Designing an antibody Fv against a PadR family regulator

The starting design is an antibody Fv that lies across strands, loops and the edge of a helix in its target, a PadR family transcriptional regulator from Spirochaetales. Nothing here is measured: the structures and all effects on binding are computed predictions.

Target sequence: MGAFQHGHHAQAFILLALTEGPSYGVKLHERIEKKIPGNKLDRPFLYRTLNRLEREGKVNLHLDDSQSGPVRKYYSLTERGWNELAEFEKDIRFRVKTLSFFLDEYGRIMKGK

Starting design: VH: QVQLQQSDAELVKPGASVKISCKASGYDFTLIEMHWAKQKPEQGLEWIGYIDPESGDTKYNEKFKGKATLTADKSSSTAYMQLNSLTSEDSAVYFCKRGLLGHWGQGTTLTVSS VL: DIQMTQSPASLSVSVGETVTITCRASENVHKNLAWYQQKQGKSPQLLVYAANNLADGVPSRFSGSGSGTQYSLKINSLQSEDFGSYYCQHQFKIPYTFGGGTRLEIK

Here is the predicted structure of the unmutated complex.
Amino acid sequence: MGAFQHGHHAQAFILLALTEGPSYGVKLHERIEKKIPGNKLDRPFLYRTLNRLEREGKVNLHLDDSQSGPVRKYYSLTERGWNELAEFEKDIRFRVKTLSFFLDEYGRIMKGK
Amino acid sequence: QVQLQQSDAELVKPGASVKISCKASGYDFTLIEMHWAKQKPEQGLEWIGYIDPESGDTKYNEKFKGKATLTADKSSSTAYMQLNSLTSEDSAVYFCKRGLLGHWGQGTTLTVSS
Amino acid sequence: DIQMTQSPASLSVSVGETVTITCRASENVHKNLAWYQQKQGKSPQLLVYAANNLADGVPSRFSGSGSGTQYSLKINSLQSEDFGSYYCQHQFKIPYTFGGGTRLEIK
């Protein structure tokens, strides 16, 4: 419960956003914030998390300069990253089930009052 | 402007070795990995591997381990691919390529003939 | 290794026609797929990256699509400068294998 709420959400959504295909970091940040209103994923945190995921072999990083301008970071999911996302899906599914039980039980109790 | 200038065509005998160069200009050579690919006439492209010019770290297609050796010289901004124990199957055009999505060199034709 | 099966191997078409070239990967490559054009005697040039993103300067008559193991390059309203060879490449895990190529000839 606590680990999911202390950054696993951000990590899971970062991995999920990469399932839409490889992405430059700026565009990836935009994808995440657009999909999750109210999620305040700051850029320094995003890049620290991507660096950790890369070191853990869950994300590939390639520097790219295919056109003029500064070098950009190009990220993609690895096979290990896809496996990690699958584990997140299982964890999140279980947490939804547990939270749904709480809401149902609360509703039952409050109706009996 | 970014340029990748490869060495001239080579004609070599079976069993020899050759070293193909790829000189980079117009960008910081150490920032972007250099990939290499092989193209046989009428066949297609094969990915050989890449080198990180800053660290010298390499990744290879297993098919080319032992055949190809990738190196980089930061002071000359030049990447190299050495091909060993040449056979006629090594006759091809070889390309260097800047990064995963980047610019290709003009190609170096290698002909292995007895 | 992930094998890339590209079809057709060659295609003869007229200017103005629409063509579709396909690549099938032996495993899911998760949209890590590029398309290249190679004109006779020249180096390959990137057309599409990440399955469906046009590289800078590529005309909008080109489009990429697909996911999983099935990917396509479509050329609408073919122009005379579009003939040449086309290759897909997956970029999911090493080795980054190419499809066998498609030679596009003008009828």

Residues are numbered sequentially along each chain, not by an antibody scheme. Heavy I32 rests on target L63 and D65, heavy E33 hydrogen-bonds to target H62, and heavy R98 forms a salt bridge with target D65. Heavy L100, heavy L101 and light Y49 gather around target Y74. Light N32 and A50 meet target P22, while light F92 covers target T78, E79 and W82, next to a salt bridge between light K93 and target E79. Each variant is built on and compared with the best design so far, called the template.

1. Heavy D52K, in CDR-H2, increases predicted affinity. Neither the aspartate nor the lysine keeps a stable contact with the target, so direct interactions do not explain the gain. One possibility is that the charge reversal suits a site containing acidic residues such as target D64 and D65. This variant becomes the template.

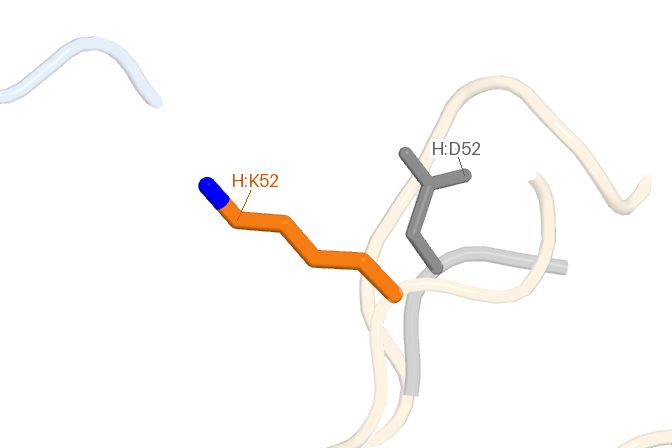
Heavy D52K, with the old side chain in gray and the new in orange; target residues, blue in close-ups, are too distant to appear here. Throughout, dashed lines are the polar contacts of just the one model drawn; only those that persist from model to model count as bonds in the text.

2. Light F92L, in CDR-L3, is disfavored by the calculation. The phenylalanine lies against target T78, E79 and W82, whereas leucine finds no lasting contact, and the neighboring salt bridge from light K93 to target E79 disappears. Hydrophobicity alone apparently does not reproduce the fit of the ring. The template keeps phenylalanine.

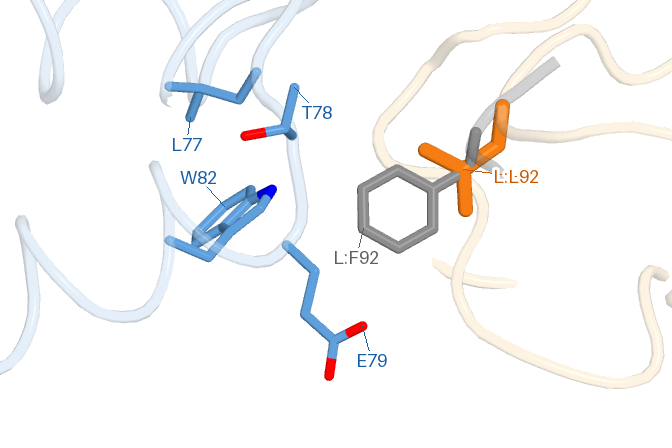
Light F92L beside target L77, T78, E79 and W82.

3. Heavy L31Y, in CDR-H1, leaves predicted affinity about the same. In the template the leucine leans on target L63, which the tyrosine only grazes. Heavy I32 gains a contact with target V71, perhaps offsetting that loss. The substitution is not kept.

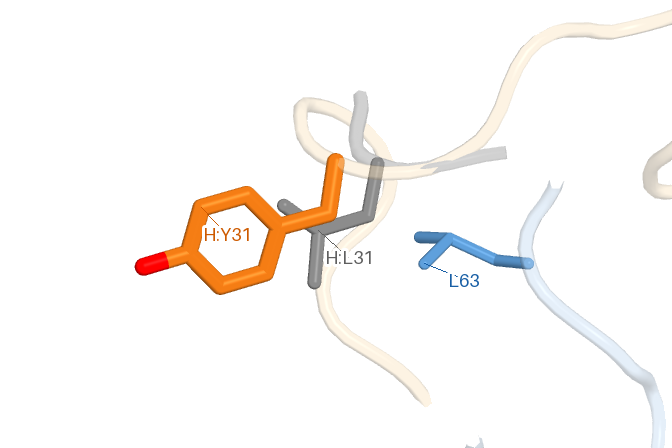
Heavy L31Y beside target L63.

4. With heavy L101H, in CDR-H3, the calculation shows no real preference. Leucine contacts target D64 and Y74; histidine stays against that tyrosine and hydrogen-bonds through its backbone to target D64, while heavy I32 again reaches target V71. A new hydrogen bond need not bring a net gain, since polar groups give up water to form it. The template stands.

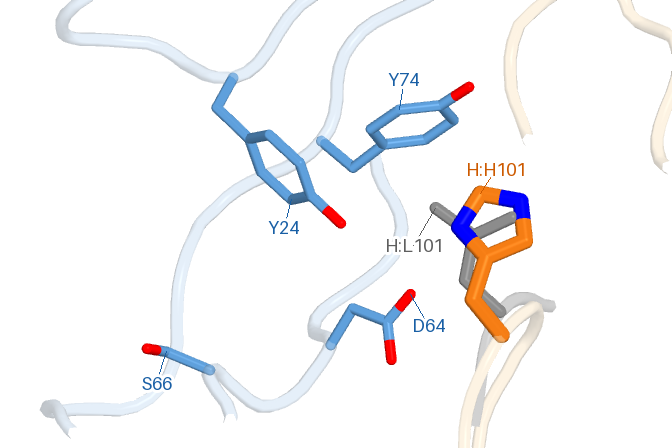
Heavy L101H among target Y24, D64, S66 and Y74.

5. Heavy L31V/L100I combined with light D56S makes little difference to predicted affinity. The heavy substitutions are conservative: valine still meets target L63, and isoleucine still meets target H62 and Y74. In light CDR-L2, serine retains the aspartate's contacts with target Q67 and its hydrogen bond to the side chain of target S68, but loses the bond to that residue's backbone. Light Y49 gains contact with target Q67. The interface is largely preserved, and none of these substitutions is carried forward.

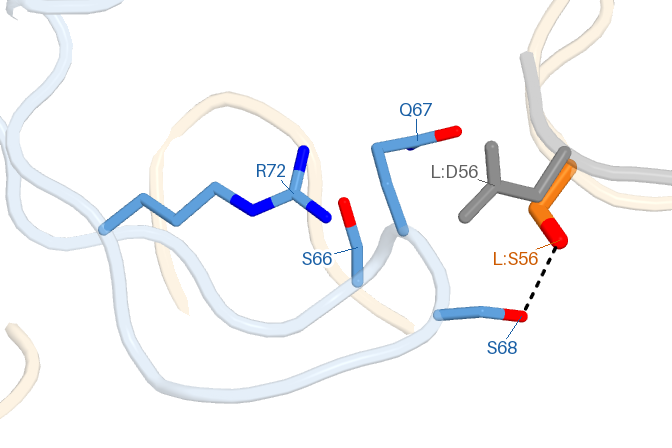
Light D56S near target S66, Q67, S68 and R72.

6. Predicted affinity decreases sharply with light A50R, in CDR-L2. The alanine's methyl group sits against target P22. With arginine the complex cannot be modelled reliably, so there are no new contacts to interpret. A reasonable inference is that a long, charged side chain does not fit against the nonpolar proline ring. Alanine stays.

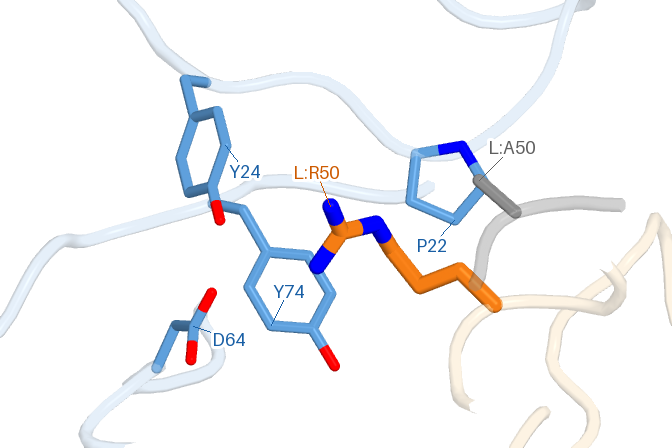
Light A50R with target P22, Y24, D64 and Y74.

7. Light D56S on its own is neither favored nor disfavored. Here the serine remains against target Q67 but makes none of the aspartate's hydrogen bonds to target Q67 and S68. Those bonds seem to contribute little, perhaps because water can satisfy this polar loop equally well. The template retains aspartate.

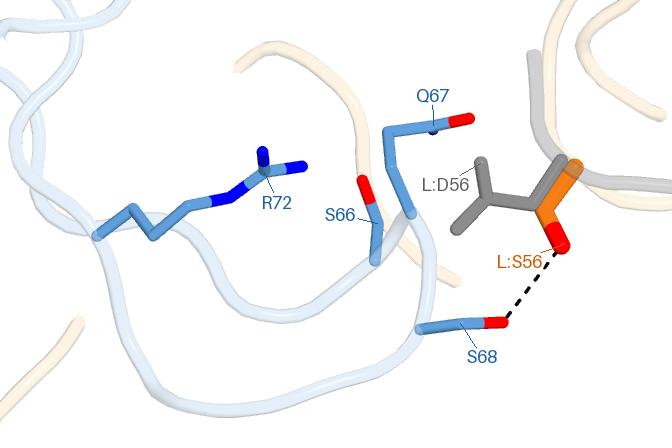
Light D56S alongside target S66, Q67, S68 and R72.

8. Light N32W, in CDR-L1, is strongly disfavored by the calculation. The asparagine lies against target P22, and the tryptophan variant yields no trustworthy placement on the target. Together with light A50R, this suggests that the space around the proline cannot take much more bulk. The variant is set aside.

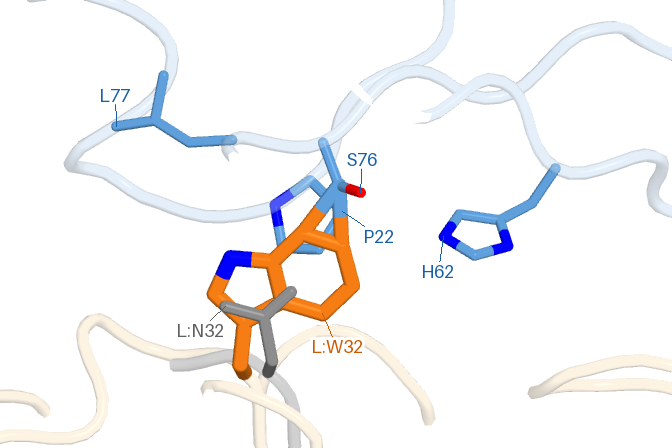
Light N32W with target P22, H62, S76 and L77.

9. Predicted affinity holds roughly steady with light F92S. Serine gives up the ring's contacts with target T78, E79 and W82, and the salt bridge from light K93 to target E79 goes too. The disfavored leucine variant has the same losses, so the contacts do not explain the difference, and the ring cannot be called essential. Phenylalanine remains in the template.

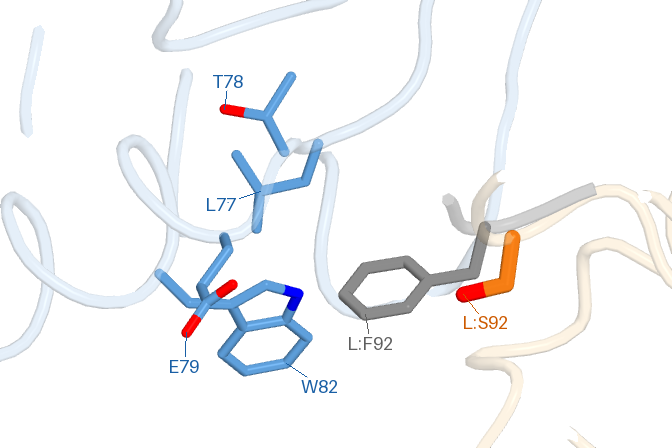
Light F92S beside target L77, T78, E79 and W82.

10. The calculation favors light Y49L, a framework substitution just before CDR-L2. Both residues contact target Y24 and Y74, so the gain involves no new partner. The smaller aliphatic side chain may simply fit better against these aromatic rings. This variant, which also carries heavy D52K, becomes the template.

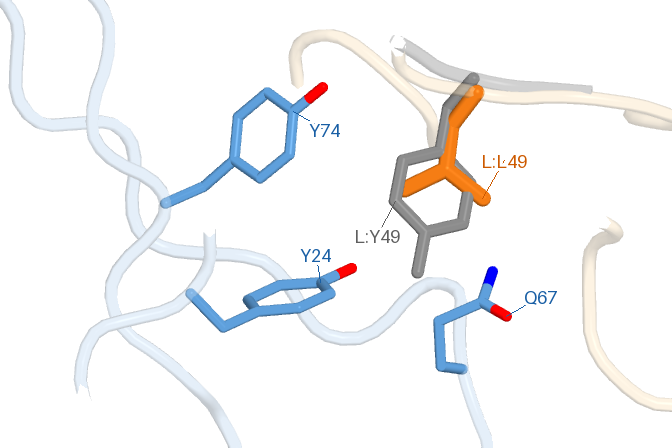
Light Y49L with target Y24, Q67 and Y74.

11. Heavy L31Y/I32V together with light L49Y decreases predicted affinity. Heavy Y31 keeps the contact with target L63, and light Y49 keeps those with target Y24 and Y74. Heavy I32 spans target L63, D64 and D65 in the template, but the shorter valine reaches only the first of these, and light D56 loses a hydrogen bond to target S68. Both the reduced reach and the reversal of the previous gain may matter, though this variant cannot separate them. It is not kept.

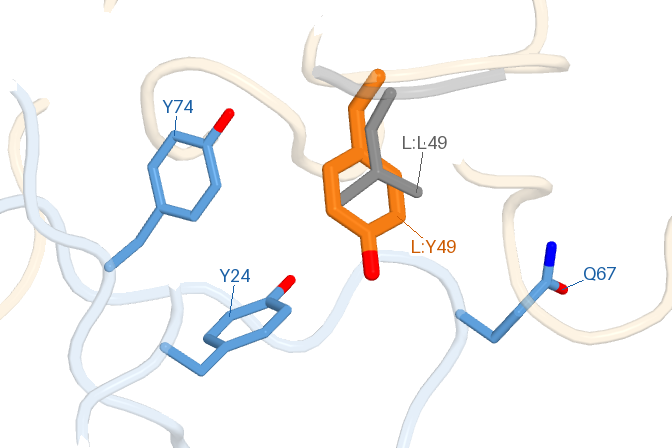
Light L49Y with target Y24, Q67 and Y74.

12. Light F92Y is disfavored by the calculation. Tyrosine preserves the contacts with target T78, E79 and W82 and adds a hydrogen bond to the backbone of target E79. Light N32 also gains a hydrogen bond to target S76, and light A50 reaches target Y74. However, heavy L31 leaves target L63, heavy I32 leaves target D65, and heavy E33 loses its bond to target H62. The light chain's gains may come at the heavy chain's expense. The template is unchanged.

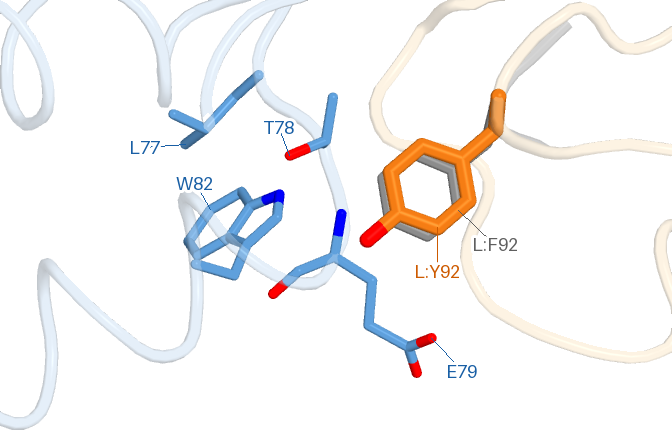
Light F92Y beside target L77, T78, E79 and W82.

13. Light Y96I, in CDR-L3, brings a large decrease in predicted affinity. The tyrosine only brushes target H62, and isoleucine has no persistent contact. Light K31 gains a hydrogen bond to the backbone of target E20, but heavy L31, I32 and E33 lose the same contacts as in the previous variant. This part of CDR-L3 commonly adjoins the heavy domain, so the ring may support the shape of the binding surface. Tyrosine stays.

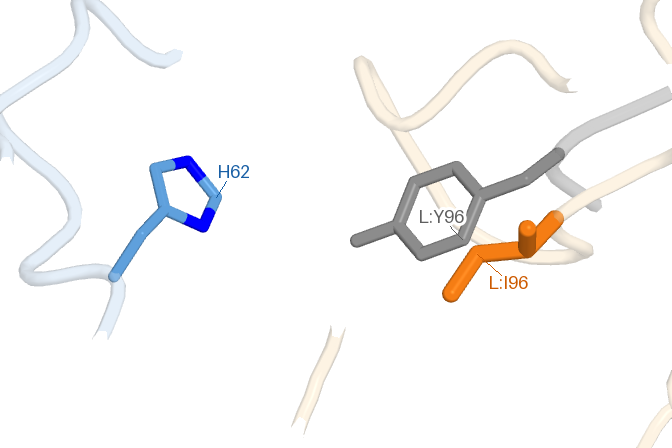
Light Y96I near target H62.

14. Predicted affinity increases when heavy E54K is combined with light L54N/F92Y. Heavy position 54, in CDR-H2, has no stable target contact before or after, and light position 54, in CDR-L2, only skims target Q67 either way. Light Y92 rests on target T78 and W82 and trades packing against target E79 for a hydrogen bond to its backbone. Heavy R98 no longer lies against target D65 but keeps the salt bridge, and the heavy-chain losses seen with light F92Y alone do not recur. Since that substitution is disfavored by itself, the gain presumably depends on one or both of its companions. All three enter the template.

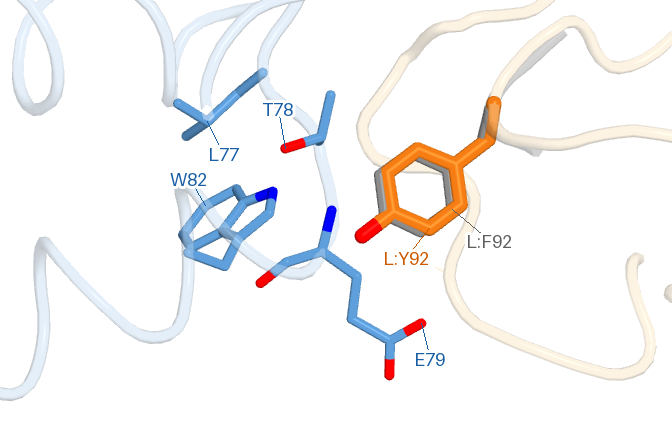
Light F92Y with target L77, T78, E79 and W82 around it.

15. Light Y92H decreases predicted affinity. Histidine loses the tyrosine's contacts with target T78 and W82 and its bond to the backbone of target E79, making only glancing contact with target N60, L77 and E79. Heavy L31 gains contact with target V71. The smaller, more polar ring may cover this patch poorly, although the serine variant warns that lost contacts here do not always carry a cost. The template keeps tyrosine.

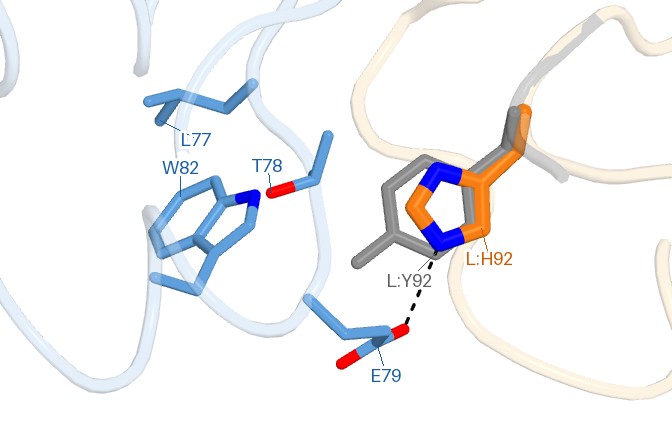
Light Y92H beside target L77, T78, E79 and W82.

The best design is variant 14, which carries heavy D52K/E54K and light Y49L/L54N/F92Y. The calculation favors it over the start by a wide margin, and its interface is predicted with confidence.

Final design: VH: QVQLQQSDAELVKPGASVKISCKASGYDFTLIEMHWAKQKPEQGLEWIGYIKPKSGDTKYNEKFKGKATLTADKSSSTAYMQLNSLTSEDSAVYFCKRGLLGHWGQGTTLTVSS VL: DIQMTQSPASLSVSVGETVTITCRASENVHKNLAWYQQKQGKSPQLLVLAANNNADGVPSRFSGSGSGTQYSLKINSLQSEDFGSYYCQHQYKIPYTFGGGTRLEIK

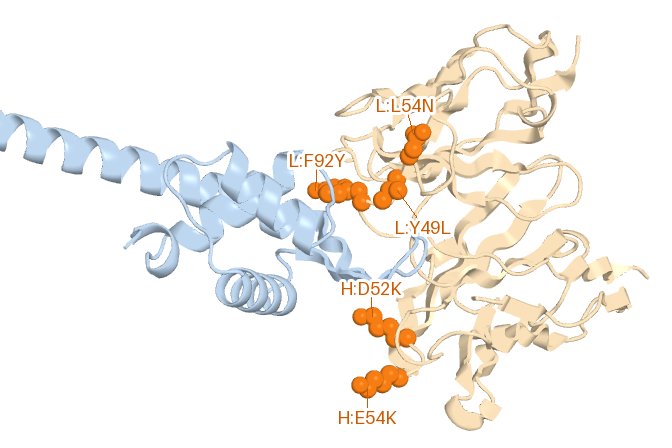
The whole final complex, with the target in pale blue, the binder in pale orange and the side chains that differ from the start as orange spheres.

Against this target, the predictions favor a binder that keeps both chains engaged. Along target H62 to D65, the modelled interface uses an aliphatic side chain at heavy 32, a hydrogen-bonding glutamate at heavy 33 and a positive charge at heavy 98. Target Y74 is met by leucines at heavy 100 and 101, where isoleucine and histidine respectively are tolerated, and by light 49, where leucine is preferred to tyrosine. Near target T78, E79 and W82, an aromatic ring at light 92 gives the fullest contact, flanked by light H30 and the salt-bridging light K93. Tyrosine at light 92 is favored only in combination, however, and serine does about as well as phenylalanine.

The predictions also favor lysine over aspartate at heavy 52, outside the contact surface, while the similar change at heavy 54 is never tested alone. Heavy 31 and light 56 tolerate the single substitutions tried. The changes to avoid are bulky residues at light 32 and 50 against target P22, leucine or histidine at light 92, and isoleucine in place of light Y96, whose predicted importance far exceeds its slight contact with the target.